The starting design was a 76-residue minibinder, modelled with its second and third helices lying across a largely hydrophobic face of the target, a bacterial Activator of Hsp90 ATPase homolog 1-like protein. All structures and binding outcomes here were computed, and none was measured.

Target: MGRIKDLYTMVKERRLGFVMDEVMSGDHEFMPGMGPEGRLPFEFRVTWGPRHLIKWINPLGGAFMTQPLEGTVTVGGMCTRVPCSGTLELAYFTEAKIRYTFEFVFGGKTYHFVGEKIHIRPWNLHVSHTTCYGTLKEKDTGKPVSKSVTHFRFRTTPAFLASLRFA

Starting binder: QLSIDEQVEELKRFFRERRPRYTDDIEELYREIVRQVREEIEAAGAPVSPERDLETRLALAGFLYLVARRVELEEQ

In silico complex, binder last:
Amino acid sequence: MGRIKDLYTMVKERRLGFVMDEVMSGDHEFMPGMGPEGRLPFEFRVTWGPRHLIKWINPLGGAFMTQPLEGTVTVGGMCTRVPCSGTLELAYFTEAKIRYTFEFVFGGKTYHFVGEKIHIRPWNLHVSHTTCYGTLKEKDTGKPVSKSVTHFRFRTTPAFLASLRFA
Amino acid sequence: QLSIDEQVEELKRFFRERRPRYTDDIEELYREIVRQVREEIEAAGAPVSPERDLETRLALAGFLYLVARRVELEEQ
Repeated sequence: MGRIKDLYTMVKERRLGFVMDEVMSGDHEFMPGMGPEGRLPFEFRVTWGPRHLIKWINPLGGAFMTQPLEGTVTVGGMCTRVPCSGTLELAYFTEAKIRYTFEFVFGGKTYHFVGEKIHIRPWNLHVSHTTCYGTLKEKDTGKPVSKSVTHFRFRTTPAFLASLRFA
Repeated sequence: QLSIDEQVEELKRFFRERRPRYTDDIEELYREIVRQVREEIEAAGAPVSPERDLETRLALAGFLYLVARRVELEEQ
């Protein structure tokens, strides 16, 4: 009741933005020779959201449904909860995809991650919206490091919703 | 890739099944956000195609659904 009126005030004052906290977890395998063999844990914990809702929802802006993300990444067999930053693209209308793109530094090297939720359709949201296919590379060389499959775990839904906050 | 019409019908079904508790306040918030987006577009001097306008409205409806669910969670 009063909380929605507070949002209205923030919109009238042109200062409404939002962020959410999201956890994606699963497994990865290193490319041959790039690390230990077998399936190892892979996880990213990110805060994402637009600073300016009106600009974010404007289809003619350069930021349409695209927002920064930052958080930590765990690459089992390499690093644990290393800071990362990048962007999240909600490309539902143009590509039927959600794309996470982020980088982190570990051991003096910069790594580049791209993860995609693909083939998003109204009838498959329980799978397409919850499964992310990722590729990790060394940035400077383009050398592939690992491939991952991560999931949004439905048990984390209350925490995800509770993380919604306005700035 | 889904057509815009198919996406709209899915979203309409979703909101019908989940009727927000704060319907009047959410409608007012929606109208103000749409008004401001149109001001931004007009200030840029460019038209918005019907497809892009629909995409904006669907994205906004999704955001407001999250707001409604967040408020309901706090009331538990």

Binder helix 2 ran past target Ile4, Val11 and Ile54, forming salt bridges with Lys5 and Arg14. Helix 3 reached from target Pro59 and Phe93 across Phe18 to Leu161. Each round mutated the parent, the best design so far.

## Round 1: Leu54 and Thr56

The first mutations were p.Leu54Arg/p.Thr56Ser. Binder Leu54 had no lasting target contact, while Thr56 touched target Ile57 and Pro59 and hydrogen-bonded to the Ile57 backbone. The pair greatly boosted predicted binding, and this design became the parent.

Ser56 kept the hydrogen bond and the Pro59 contact, and Arg54 found no steady partner. An unbranched side chain may fit better this close to the target backbone, though either mutation could be responsible.

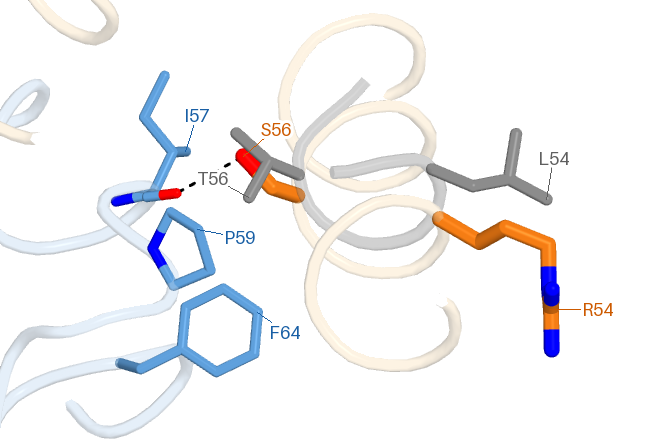
The p.Leu54Arg/p.Thr56Ser mutations, with old side chains gray, new ones orange, and target Ile57, Pro59 and Phe64 blue. Here and below, any dashes link polar atoms that lie close in one sampled model; some don't hold up in repeat predictions, and the text doesn't count them.

## Round 2: Asp25 and Glu28

Before p.Asp25Phe/p.Glu28Lys, binder Asp25 touched target Ile4 and formed a salt bridge with Lys5, while binder Glu28 rested on target Tyr8. With these mutations, engagement was predicted to be impaired, and the parent stayed.

Phe25 reached target Ile4 and Tyr8, and Lys28 still met Tyr8. Giving up acidic residues beside a positively charged target helix may have outweighed the added packing.

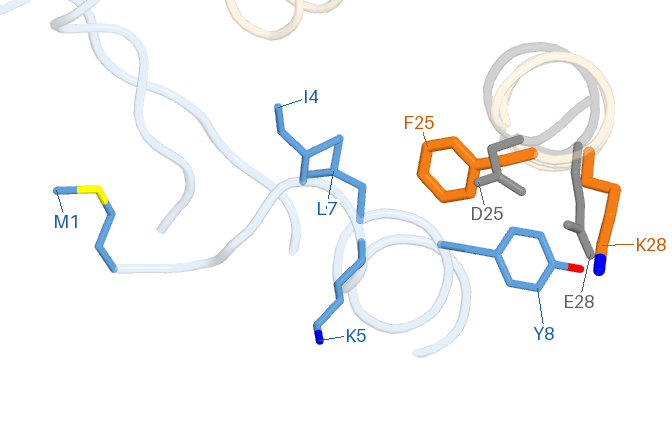
The p.Asp25Phe/p.Glu28Lys mutations with target Ile4, Lys5 and Tyr8.

## Round 3: Asp25 and Ala59

Next, p.Asp25Glu/p.Ala59Gly lengthened that same aspartate and removed a methyl group lying against target Met65. Modeling suggested that the binder gained affinity, and both mutations were carried forward.

Glu25 held target Ile4 without the Lys5 salt bridge, and Gly59 only grazed the target. Binder Arg52 gained a hydrogen bond to the backbone of target Gly61. Glycine might let helix 3 settle closer, but its effect was not isolated.

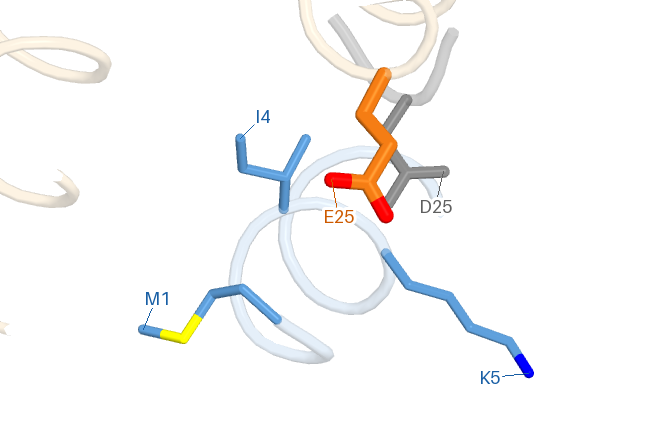
The p.Asp25Glu mutation with target Met1, Ile4 and Lys5.

## Round 4: Leu66 and Arg70

The pair p.Leu66Thr/p.Arg70Leu replaced a leucine touching target Met20 and an arginine that lay on Ala162 and Leu164 while hydrogen-bonding to the Leu161 backbone. It seemed to leave predicted affinity far lower.

Thr66 made no stable contact, and Leu70 touched only target Leu161. A leucine side chain cannot donate a hydrogen bond, so that loss and the reduced packing probably hurt.

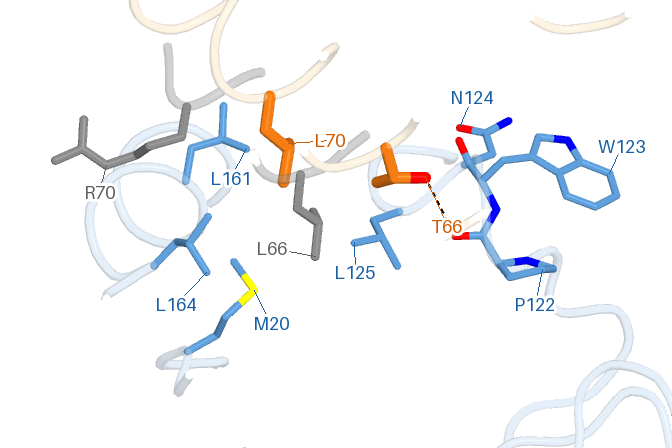
The p.Leu66Thr/p.Arg70Leu mutations with target Met20, Leu161 and Leu164.

## Round 5: Ile26 and Val37

In p.Ile26Arg/p.Val37Phe, the outgoing residues sat against target Ile4 and Ile54, respectively. In this binder, the mutations sharply reduced predicted binding.

The binder could no longer be placed reliably, leaving no contacts to interpret. A charge beside a hydrophobic residue, or a large ring in a valine's space, could have disrupted the fit.

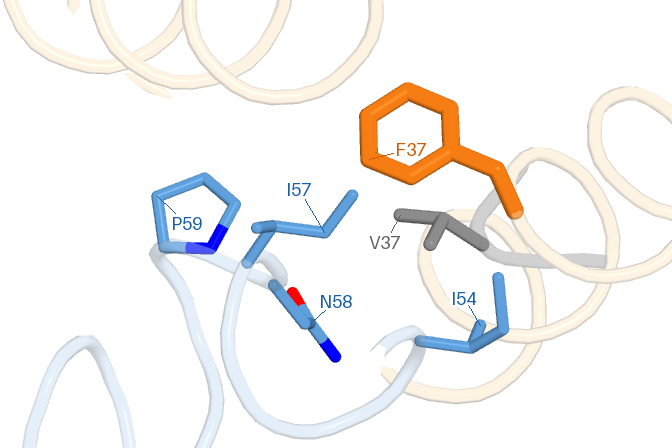
The p.Val37Phe mutation with target Ile54, Ile57 and Asn58.

## Round 6: Glu25, Glu32 and Phe63

This round combined p.Glu25Arg/p.Glu32Asp/p.Phe63Tyr. Glu25 had touched target Ile4, and Glu32 had lain along target Tyr8 and Val11, pairing with Lys12. Phe63 had nestled among target Leu16, Phe18, Leu53 and Phe166. Once the binder took these on, its modelled engagement was severely impaired.

Arg25 merely brushed target Tyr8, Asp32 lost steady contact, and Tyr63 lost target Leu16 and Phe166. Aspartate may be too short here, and a hydroxyl may suit the hydrophobic pocket poorly.

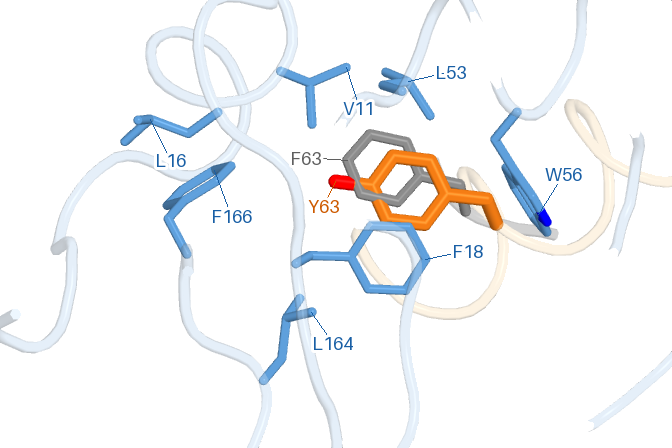
The p.Phe63Tyr mutation with target Leu16, Phe18, Leu53 and Phe166.

## Round 7: Glu25 and Arg52

With p.Glu25His/p.Arg52Asp, the glutamate on target Ile4 changed again. So did an arginine that lay on target Pro59 and Phe64 and hydrogen-bonded to the Pro59 and Gly61 backbone. Modeling suggested a large loss of affinity.

His25 touched target Met1 and Ile4. Asp52 kept the packing but not the hydrogen bonds, a plausible cost, since a carboxylate cannot donate to backbone carbonyls.

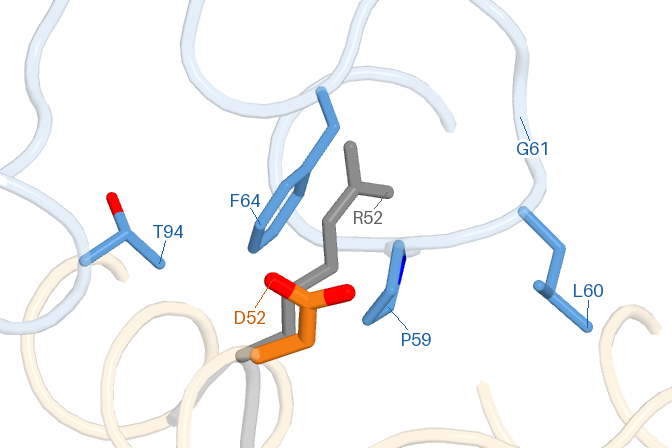
The p.Arg52Asp mutation with target Pro59, Gly61 and Phe64.

## Round 8: Phe63 and Leu66

The mutations p.Phe63Ile/p.Leu66Phe took the ring out of the target's Phe18 pocket and put one where leucine had met target Met20. Computed affinity ended up much lower.

Ile63 touched target Phe18 and Trp56 but lost Leu16, Leu53 and Phe166. Phe66 turned to target Phe160 and Leu161, which apparently could not compensate for a poorly filled pocket.

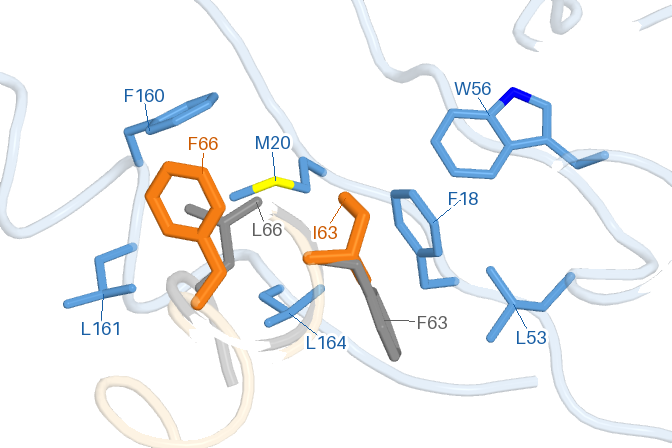
The p.Phe63Ile/p.Leu66Phe mutations with target Phe18, Met20, Trp56, Phe160 and Leu161.

## Round 9: Ala44 and Phe63

In p.Ala44Leu/p.Phe63Leu, leucine replaced both an alanine skimming target Leu60 and the pocket phenylalanine. The pair greatly reduced predicted binding.

Leu44 now rested on target Leu60, while Leu63 kept only target Phe18 and Leu53. Hydrophobicity alone seemed insufficient at binder position 63, where leucine lacks the reach of a flat ring.

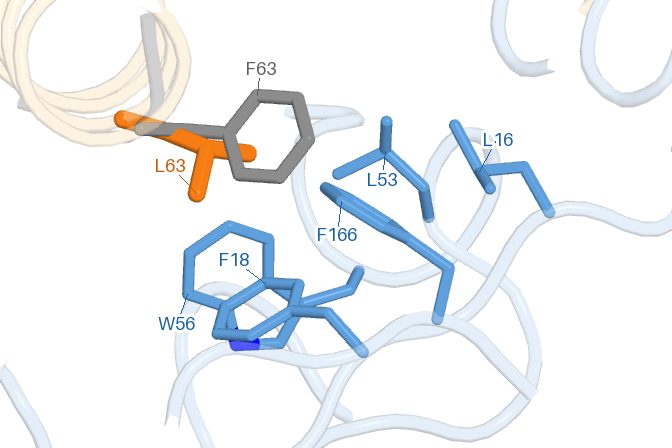
The p.Phe63Leu mutation with target Leu16, Phe18, Leu53 and Phe166.

## Round 10: Glu55, Phe63 and Arg70

The set p.Glu55Leu/p.Phe63Leu/p.Arg70Phe revisited the pocket ring and the arginine bonded to target Leu161. Binder Glu55 had packed around target Phe64 and Met65 and hydrogen-bonded to the backbone from Ala91 to Thr94. With these mutations, engagement was expected to be much weaker.

Leu55 still packed but lost the hydrogen bonds, Leu63 again missed target Leu16 and Phe166, and Phe70 scarcely reached target Leu164. Positions 63 and 70 had featured in earlier losses, so Leu55 was not necessarily at fault.

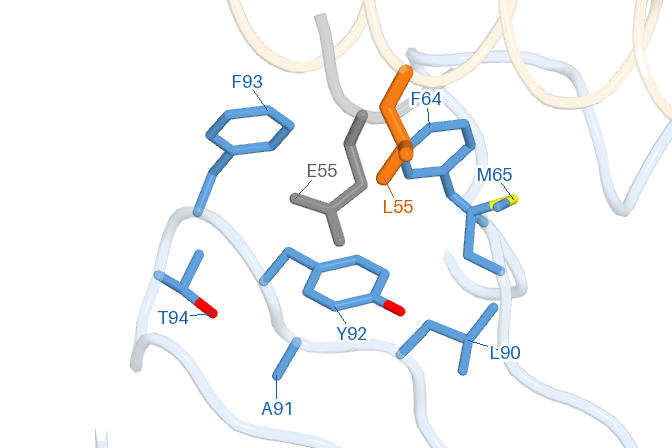
The p.Glu55Leu mutation with target Phe64, Met65, Tyr92 and Phe93.

## Round 11: Glu25, Leu29 and Ile33

The mutations p.Glu25Asp/p.Leu29Lys/p.Ile33Val ran along helix 2. Glu25 had touched target Ile4, Leu29 had met target Leu7 and Val11, and Ile33 had met target Val11, Leu53 and Ile54. Modeling indicated that the binder lost a great deal of affinity.

No dependable bound arrangement emerged. Lysine in a hydrophobic seam is a likely cause, and the smaller valine may have loosened it further.

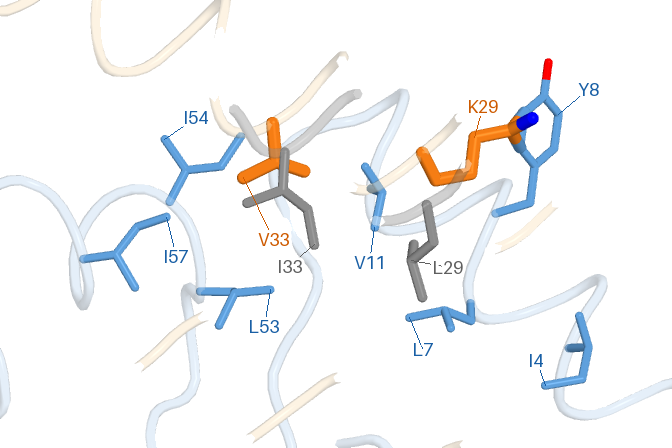
The p.Leu29Lys/p.Ile33Val mutations with target Leu7, Val11, Leu53 and Ile54.

## Round 12: Glu55, Gly62 and Tyr65

Next came p.Glu55Met/p.Gly62Glu/p.Tyr65Glu. Of the old residues, only Glu55 had steady contacts, including its bonds to the target backbone around Phe93. The set appeared to leave predicted affinity higher, and it became the parent.

Met55 gave up those bonds and lay against target Phe64 and Phe93. Flexible methionine suits aromatic neighbors, which may explain the gain. Neither new glutamate held a target contact, though either could have helped indirectly.

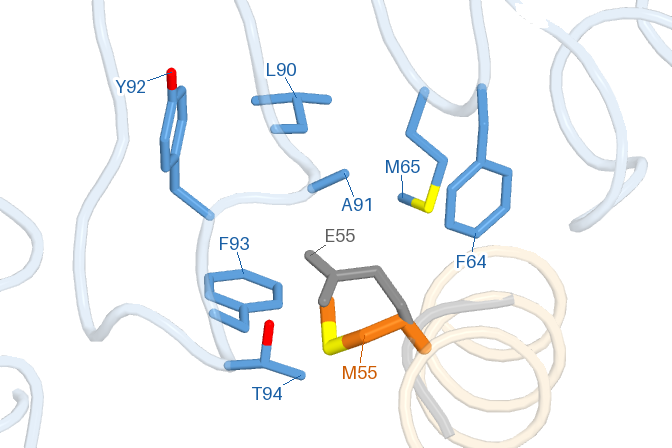
The p.Glu55Met mutation with target Phe64, Met65 and Phe93.

## Round 13: Gln36 and Glu62

Before p.Gln36Asn/p.Glu62Ser, binder Gln36 touched target Val11, Arg14 and Ile54 and hydrogen-bonded to the Val11 backbone. Binder Glu62 had no regular target partner. The mutations reduced predicted binding.

Asn36 bonded to target Arg14 instead and lost Val11, suggesting that the shorter amide could not reach that backbone.

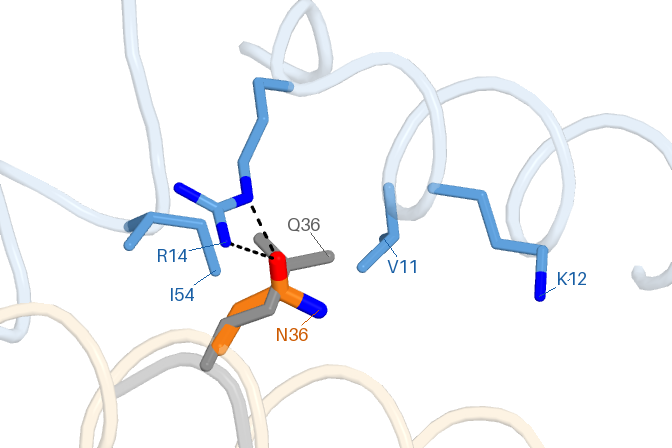
The p.Gln36Asn mutation with target Val11, Arg14 and Ile54.

## Round 14: Glu51 and Glu74

In p.Glu51Lys/p.Glu74Ala, the first glutamate had no persistent contact, while the second formed a salt bridge with target Arg3. With both replaced, modelled engagement was impaired.

Lys51 only brushed target Phe93, and Ala74 lost hold of the target. The missing salt bridge is the simplest explanation, although the shift toward positive charge may also have mattered.

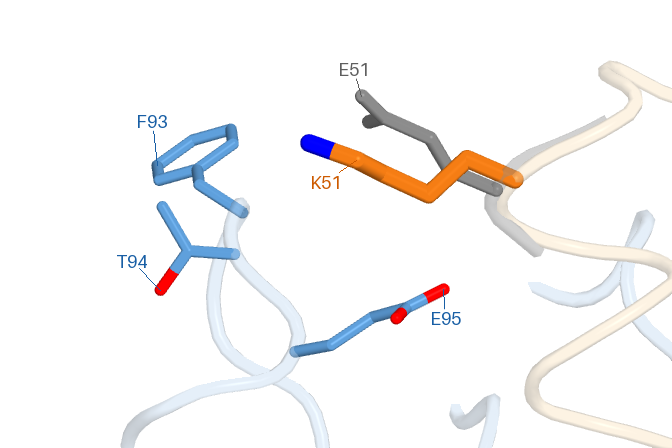
The p.Glu51Lys mutation with target Phe93, Thr94 and Glu95.

## Round 15: Glu25 and Ser56

The pair p.Glu25Gly/p.Ser56Val removed a side chain from target Ile4 and replaced the serine that touched target Pro59 and Phe64 and bonded to the Ile57 backbone. Modeling pointed to a steep drop in affinity.

Gly25 hardly met the target, and Val56 kept only target Pro59. Valine is branched and lacks the bonding hydroxyl, while glycine may have destabilized helix 2.

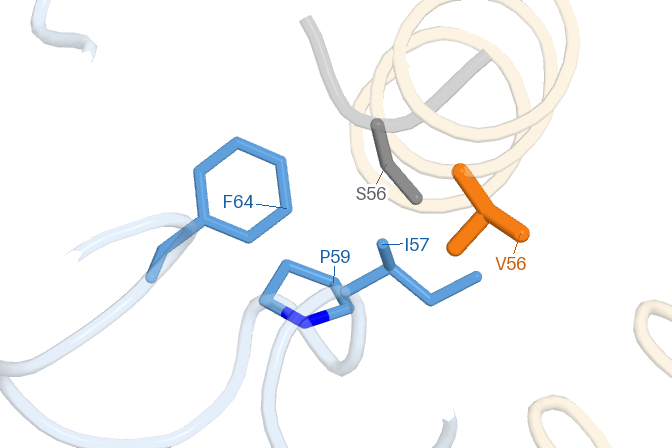
The p.Ser56Val mutation with target Ile57, Pro59 and Phe64.

## Round 16: Gln36, Phe63 and Leu66

The set p.Gln36Ser/p.Phe63Tyr/p.Leu66Val altered the binder's contacts with target Val11, the Phe18 pocket and Met20, respectively. It left computed affinity far lower.

The complex was too uncertain for its contacts to explain the result, although each position had already figured in an unfavorable combination.

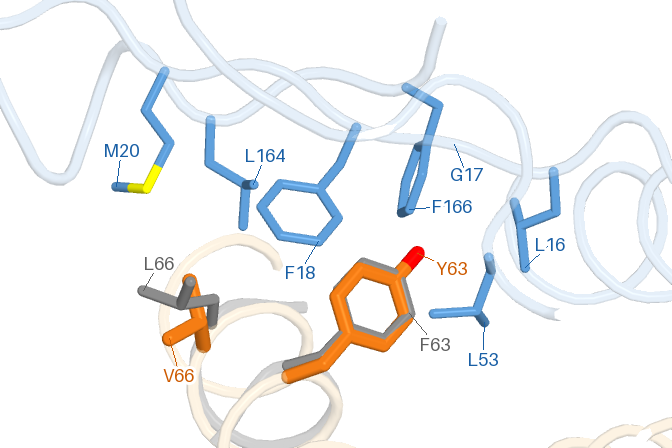
The p.Phe63Tyr/p.Leu66Val mutations with target Leu16, Phe18, Met20 and Phe166.

## The resulting design

The best design came from round 12 and was predicted to bind far better than the start, with a confidently modelled interface. It carried p.Asp25Glu/p.Leu54Arg/p.Glu55Met/p.Thr56Ser/p.Ala59Gly/p.Gly62Glu/p.Tyr65Glu.

Final binder: QLSIDEQVEELKRFFRERRPRYTDEIEELYREIVRQVREEIEAAGAPVSPERDRMSRLGLAEFLELVARRVELEEQ

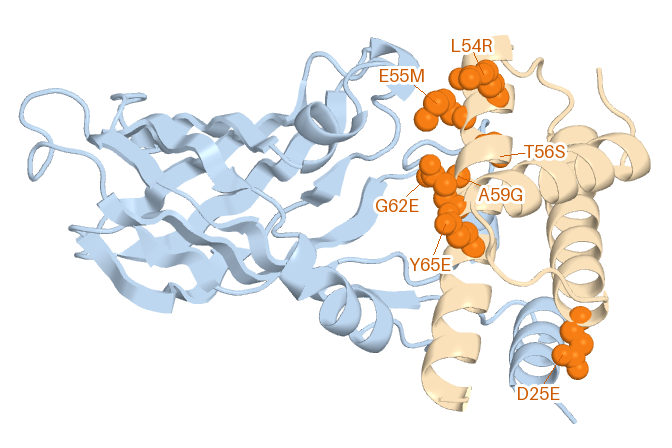
The final complex, with the target pale blue, the binder pale orange, and side chains that differ from the start as orange spheres.

## What this target wants

Mutations always came in groups, so preferences at single positions are inferences. The predictions favor a hydrophobic center, with binder Leu29, Ile33 and Val37 along target Leu7, Val11, Leu53 and Ile54. The most consistent preference is for binder Phe63, spanning target Leu16, Phe18, Leu53 and Phe166. Every design with tyrosine, leucine or isoleucine there fared far worse. Binder Met55 and Leu66 extend the packing to target Phe93 and Met20.

Around that center, the predictions favor side chains able to hydrogen-bond to the target's backbone: a long amide at binder position 36, a small hydroxyl at 56, and arginines at 52 and 70. They also favor acidic residues near the target's basic N-terminal stretch, with binder Glu74 facing target Arg3, binder Glu39 and Glu40 facing target Arg14, and glutamates at binder positions 25 and 32.

The models argue against putting charge or extra bulk into the hydrophobic face of helix 2, shortening the side chains that reach the target's backbone, trading acidic edge residues for basic ones, and replacing the binder's Phe63.